Reshaping a minibinder along the strands of a Bacteroidota acetyltransferase

A phenylalanine in one of the target's strands lies within the site studied here, flanked by a lysine and an isoleucine. The target is an acetyltransferase from Bacteroidota, possibly a single domain of it, and the binder is an 83-residue miniprotein. Every structure and verdict below comes from computation, with no affinity measured.

Target sequence: MADKSAISSYCQVFPREPGFDGKFIMGGGSNIGDFTTIDTSDDVIIGNQVALGPYDIVYTHDHDYRADSFAAWKGGVVTGKVIIEDGAWVGARVTLLPGVTIGKRAIVAAGSVVTKSVAAGDIVGGIPAKSLIKKKS

Starting binder: HLTAAERNARKAKVAAEFNRRINAEFGDKAKVNLSLSGDKFLLEITPKQGFIVRADFSDETVYFRGRIPADPELDLEFKLSIN

Backbone model:
């Protein structure tokens, strides 16, 4: 177990929507892989012992596509913080959408698009990401 | 040799120097704060614009490089010793 924390090469951290001032917070023992981008239009909170793989994208803003604007992407801005809780492991080339929480020790398979919060201990994957643990209700 | 308390005191001094250097270089264009939560570093970044960062925090050293591509003169790289 290493308490060493790192943000690897070519990572970008900034509010992608101008005028917003969210915070990026990273706890101990956490690692962010190369070329990962963090949109701080709202808060991005990374706990302890978290790993994000390379080429991840964390979004904290979106545009209201139902707005009466000429271009679909020019609607009003909506934001949502992203929280990645202790011990979570986010694979390479994952997209996290605004407002999701990745629960404690949860695993997000590489290449996934996470559109909804992930329960603690769950393993999710795909586009959109869904549980890979075959539970029956 | 250093006790856990002495090591944490040194980490706190390193964090203070880290913050002093960041504030001197970037001012309000990117706020970066390093602090201790227990015996672990806690990193907080509030950037105003594109901010490229590399960092490595260990029990021996703190490494940081921050760059603002829109202002190439803002490129700060340093390493501080904890021990």
């Amino acid at each position: 177990m290493a308490d060493k924390s790192a943000i690897s090469s070519y990572c970008q951290v900034f509010p992608r929507e101008p005028g917003f001032d969210g915070k990026f917070i990273m706890g101990g023992g956490s690692n962010i892989g190369d070329f990962t981008t963090i949109d701080t239009s709202d808060d991005v909170i990374i706990g302890n012992q978290v790993a994000l793989g390379p080429y991840d994208i964390v979004y904290t803003h979106d545009h209201d596509y139902r707005a009466d604007s000429f271009a679909a992407w020019k609607g009003g801005v909506v934001t949502g913080k992203v929280i990645i809780e202790d011990g979570a492991w986010v694979g390479a080339r994952v997209t996290l959408l605004p407002g999701v929480t990745i629960g404690k020790r949860a695993i997000v398979a590489a290449g996934s698009v996470v559109t909804k919060s992930v329960a603690a201990g769950d393993i999710v994957g795909g586009i959109p990401a869904k549980s890979l643990i075959k539970k029956k209700s | 040799h250093l006790t856990a308390a002495e090591r944490n005191a040194r980490k706190a001094k390193v964090a203070a120097e880290f913050n002093r250097r960041i504030n001197a270089e970037f001012g309000d264009k990117a706020k970066v704060n390093l602090s201790l939560s227990g015996d672990k570093f806690l990193l907080e970044i509030t950037p105003k614009q594109g901010f490229i960062v590399r960092a490595d925090f260990s029990d021996e050293t703190v490494y940081f490089r921050g760059r603002i591509p829109a202002d190439p003169e803002l490129d700060l790289e340093f390493k501080l010793s904890i021990n």

In the starting model, the binder's second strand forms backbone hydrogen bonds with target Phe24 and Met26, while its third pairs with target Ser5, Ile7, Cys11 and Val13. Each trial makes one or more replacements in the incumbent, the best binder so far, and is judged against it.

Trial 1. Phe41Tyr, Ile52Leu and Val53Asp together make predicted affinity fall sharply. The variant has no reliable placement on the target. In the incumbent, Ile52 rests against target Tyr10, and Val53 packs against target Ile7 while bonding to the backbone of Cys11. A carboxylate beside that isoleucine is a plausible liability, although the three replacements cannot be separated.

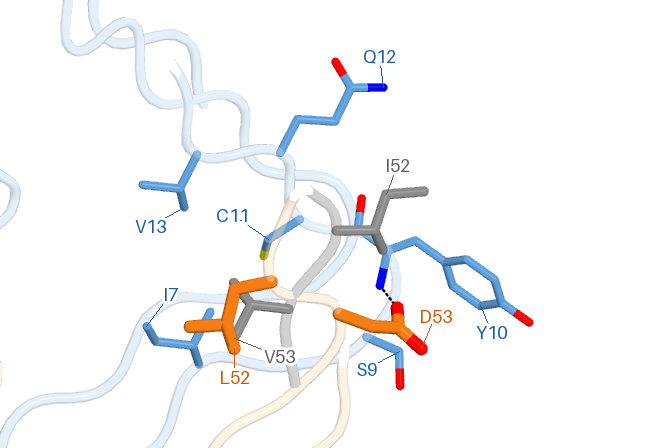
Val53Asp and Ile52Leu near target Ile7, Tyr10 and Cys11, with old side chains gray, new ones orange and target residues blue. Only one of the repeated predictions is pictured each time, with dashes for its possible hydrogen bonds; the text goes by what most predictions agree on, which may be fewer bonds.

Trial 2. With Ile45Leu, Phe51Leu and Ala55Gln, the modelled interaction gets much weaker. All three original residues make backbone hydrogen bonds, to target Phe24, Val13 and Ile7 respectively, and Ile45 also packs against Phe24. No dependable complex emerges, so any one replacement, or their combination, could be responsible.

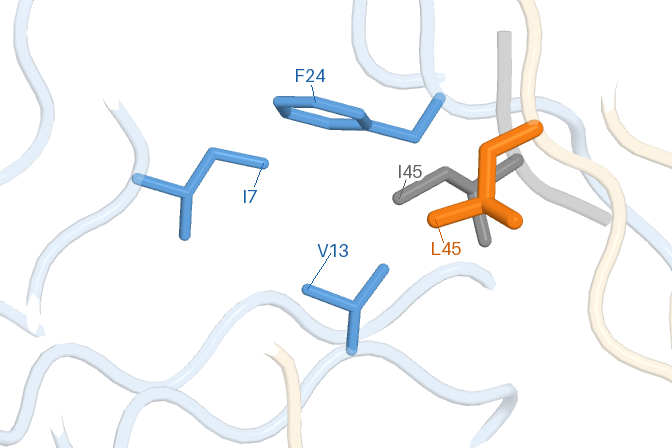
Ile45Leu with target Ile7, Val13 and Phe24.

Trial 3. Ser58Glu alone is expected to hurt badly. The binder's serine lies against target Lys4, so glutamate might seem a natural charge partner, yet the model no longer settles on a binding arrangement. The contacts do not explain why, but a nearby opposite charge is evidently no guarantee.

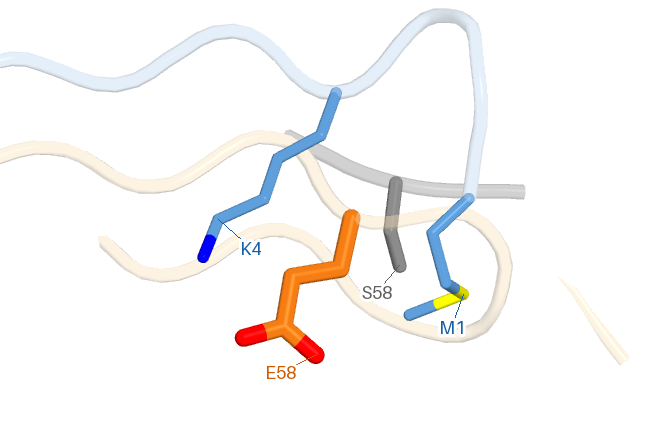
Ser58Glu with target Met1 and Lys4.

Trial 4. The combination of Glu44Ser, Ile45Val and Ala55Ile is far inferior by the score, and its position on the target is uncertain. Shortening binder residues 44 and 45 could remove packing against target Lys23, Ile25 and Phe24, while enlarging residue 55 could crowd target Ile7. Neither possibility is tested separately.

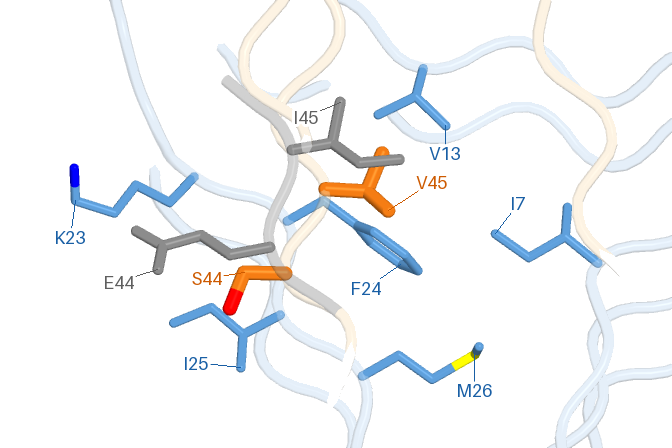
Ile45Val and Glu44Ser, laid onto the earlier design's pose, with target Lys23, Phe24 and Ile25.

Trial 5. Phe51Leu by itself raises predicted affinity greatly, and the variant becomes the incumbent. Leucine keeps the backbone hydrogen bond to target Val13, and binder Pro47 gains a contact with target Thr40. The smaller, still nonpolar side chain may let the neighboring binder residues settle closer. The loss in trial 2 therefore probably involved its other replacements.

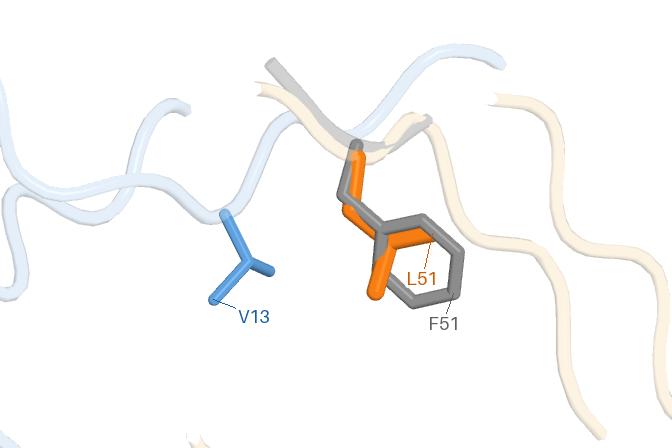
Phe51Leu beside target Val13.

Trial 6. After Leu43Asp and Glu44Gln, predicted binding is severely reduced, with no credible docking. Leu43 had been bonded to the backbone of target Met26, and Glu44 lay against target Ile25. Aspartate is charged and a poor strand former, which makes it the likelier culprit, though it is not isolated.

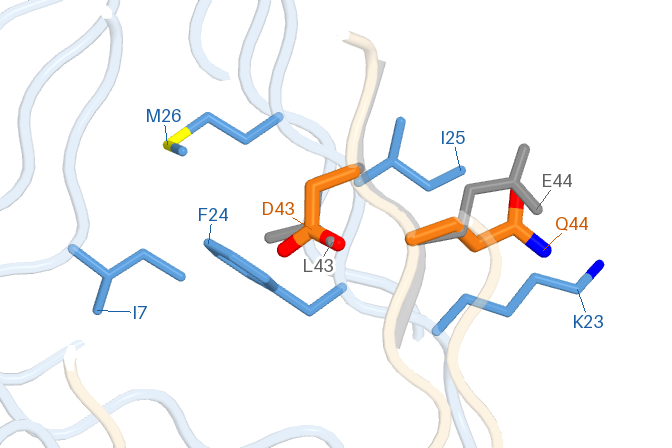
Leu43Asp and Glu44Gln with target Ile7, Ile25 and Met26.

Trial 7. Phe41Gln, Glu44Tyr and Glu60Tyr leave the modelled interaction much weaker. Gln41 keeps the backbone bond to target Gly28 and adds hydrogen bonds to target Ser5 and the Asp3 backbone. Tyr44 still meets target Ile25, and binder position 60 has no steady contact either way. However, binder Lys40 loses its salt bridge to target Asp3 and its packing against Gly28, and Pro47 loses target Thr40. New hydrogen bonds need not repay losses elsewhere.

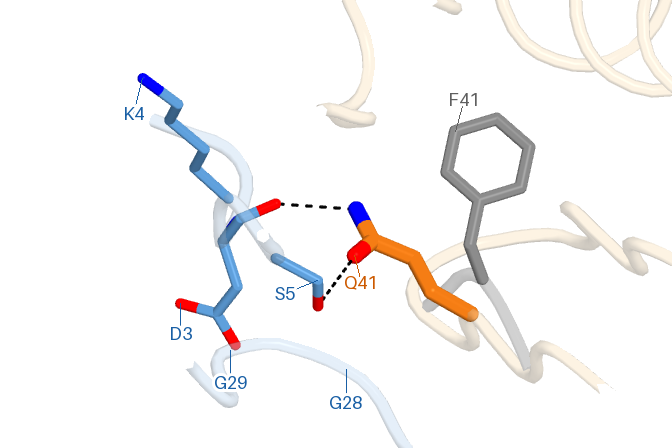
Phe41Gln with target Asp3, Ser5 and Gly28.

Trial 8. Predicted affinity drops steeply with Ile45Leu, Leu51Glu and Arg67Lys, and the binder cannot be placed with confidence. Arg67 only grazed target Tyr10, so suspicion falls on the other two: one reshapes the side chain against target Phe24, and the other brings a charge beside target Val13.

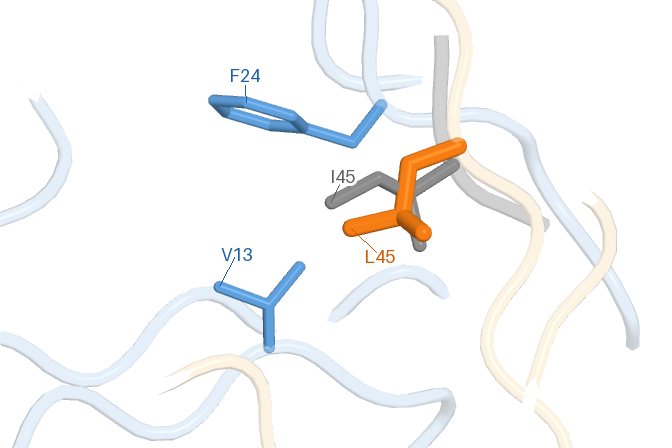
Ile45Leu with target Val13 and Phe24.

Trial 9. Asp56Val with Phe57Leu is expected to help, and both are carried forward. Asp56 had only marginal contacts in the incumbent, whereas Val56 packs against target Lys4. Leu57 preserves the packing and backbone bond with target Ser5. Valine suits a strand and can cover the hydrocarbon part of a lysine, which may contribute, but the credit belongs to the pair.

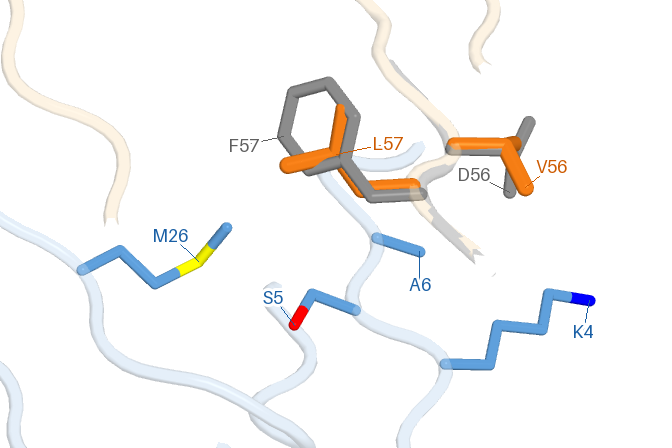
Phe57Leu and Asp56Val with target Lys4, Ser5 and Ala6.

Trial 10. Ile22Phe, Gly50Pro and Ile52Ala improve predicted binding, giving a new incumbent. Pro50 packs against target Phe14, which glycine scarcely reached, and may stiffen the binder's loop. Ala52 gives up the contact with target Tyr10, and binder Arg54 no longer packs against target Ser8. Binder position 22, in the helix, makes no steady target contact. The proline offers the most visible explanation, though it is never tried alone.

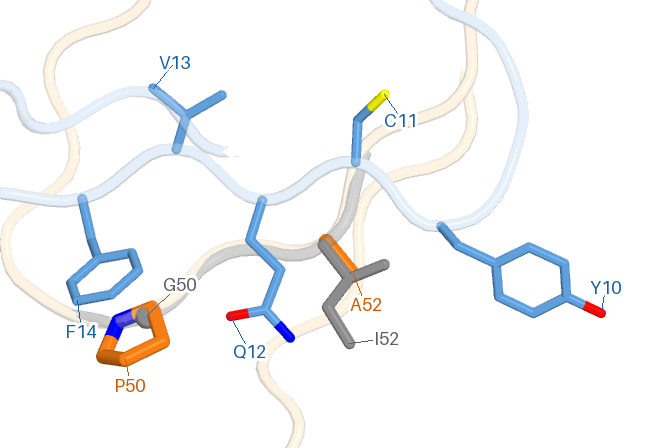
Gly50Pro and Ile52Ala with target Tyr10, Gln12 and Phe14.

Trial 11. Leu51Tyr plus Asp59Asn is inferior by the score. The backbone bond to target Val13 survives, but Pro47 loses target Thr40, and binder position 59 loses a faint contact with target Met1. This mirrors trial 5, suggesting that an aromatic ring fits position 51 less well than leucine.

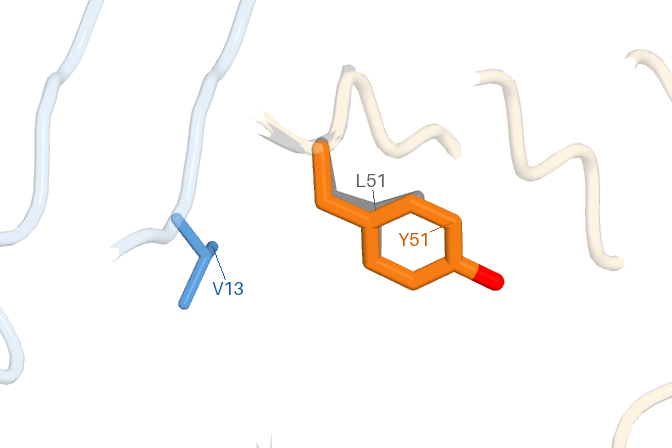
Leu51Tyr beside target Val13.

Trial 12. With Leu43Phe and Asp59Pro, predicted affinity falls. Phe43 keeps the backbone bond to target Met26 and reaches target Ile7, but binder Ala55 loses its own packing there. The ring may simply displace an existing contact. Pro59 only brushes target Asp3 and Lys4, and binder Thr46 gains a contact with target Asp21.

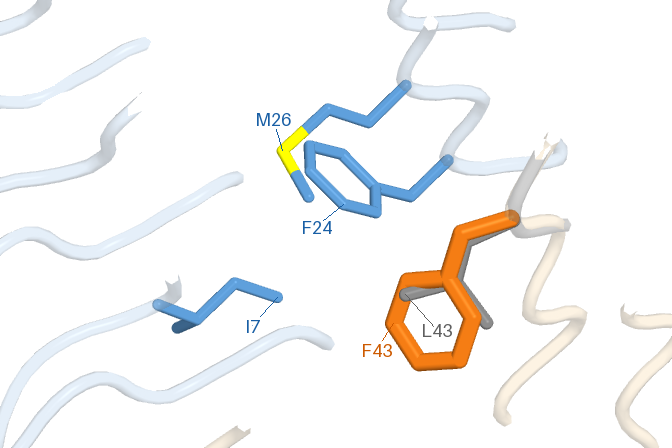
Leu43Phe with target Ile7, Phe24 and Met26.

Trial 13. Leu43Met, Glu44Gln and Ser58Thr are expected to hurt considerably. Met43 adds packing against target Ile7, Gln44 retains target Lys23 and Ile25, and binder Asp39 is no longer close to the like charge of target Asp3. Thr58 largely loses serine's contact with target Lys4. That echoes the sensitivity seen in trial 3, but these contacts hardly account for so large a decline.

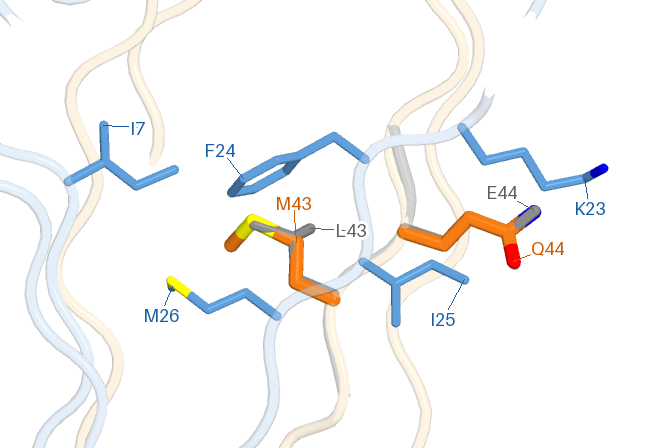
Leu43Met and Glu44Gln with target Ile7, Lys23 and Ile25.

Trial 14. Leu51Gln alone makes the modelled interaction much weaker. The backbone bond to target Val13 persists, and binder Val53 now also touches that valine. Yet Pro47 loses target Thr40, and binder Lys48 loses its salt bridge to target Asp21. Glutamine is close to leucine in size, so position 51 appears to need nonpolar character as well as modest bulk.

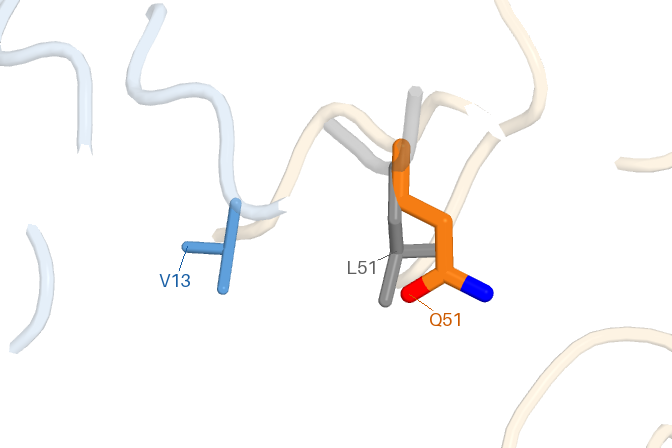
Leu51Gln beside target Val13.

Trial 15. Lys48Arg leaves predicted binding essentially unchanged, and the incumbent keeps its lysine. Arginine maintains the salt bridge to target Asp21 and packs against it, while binder Thr46 gains contact with Asp21 and a hydrogen bond to target Lys23. Either positive side chain seems adequate, and the extra contacts bring no clear benefit.

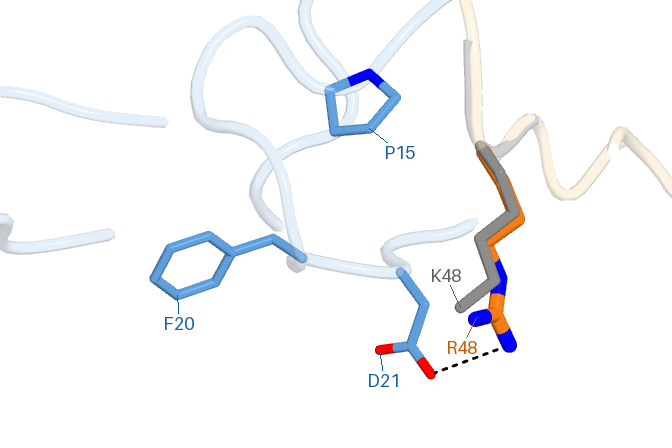
Lys48Arg with target Pro15, Phe20 and Asp21.

Trial 16. Leu42Met, Pro47Phe and Gln49Lys sharply reduce predicted binding. Met42 still lies against target Ile25, and Lys49 loses only glancing contacts. Pro47 had nestled among target Val13, Phe14, Pro15 and Thr40, whereas phenylalanine retains just Val13 and Phe14. The compact proline probably fits this spot better, though three residues change at once.

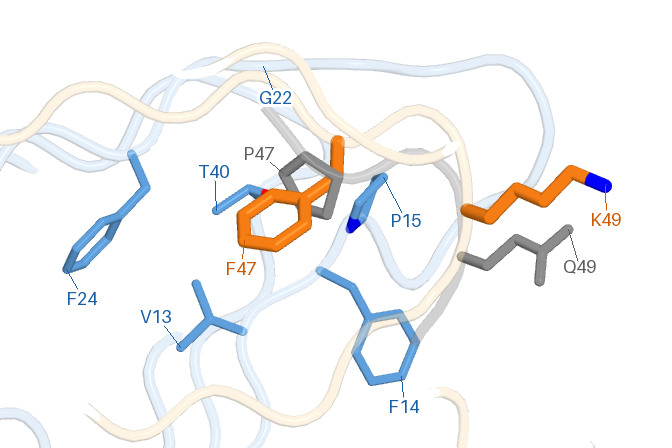
Pro47Phe and Gln49Lys with target Val13, Phe14, Pro15 and Thr40.

The best design overall is the incumbent from trial 10, carrying Ile22Phe, Gly50Pro, Phe51Leu, Ile52Ala, Asp56Val and Phe57Leu. It is far superior to the start by the score, and its interface is modelled with confidence.

Final binder: HLTAAERNARKAKVAAEFNRRFNAEFGDKAKVNLSLSGDKFLLEITPKQPLAVRAVLSDETVYFRGRIPADPELDLEFKLSIN

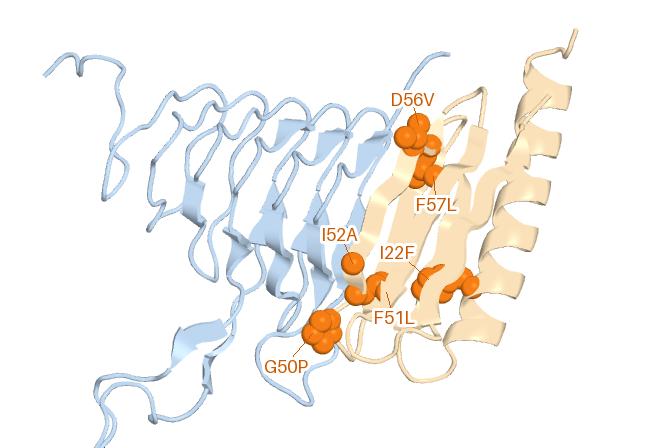
The final complex, with the target pale blue, the binder pale orange and side chains that differ from the start as orange spheres.

For this target, the predictions favor two binder strands held by backbone hydrogen bonds: positions 41, 43 and 45 pair with target Gly28, Met26 and Phe24, and positions 51, 53, 55 and 57 with target Val13, Cys11, Ile7 and Ser5. The clearest side-chain preferences are a medium, nonpolar leucine at binder position 51 and serine over glutamate at 58. Binder position 48 accepts lysine or arginine opposite target Asp21.

On evidence from grouped replacements, the predictions also favor Pro47 and Pro50 near target Phe14, Val56 and Leu57 along target Lys4 and Ser5, and keeping binder Leu43, Ile45, Val53 and the small Ala55. They argue against aromatic or polar residues at binder position 51, acidic residues at 43 and 53, extra bulk at 43, 47 and 55, and new contacts that come at the cost of binder Lys40's salt bridge or Pro47's fit against target Thr40.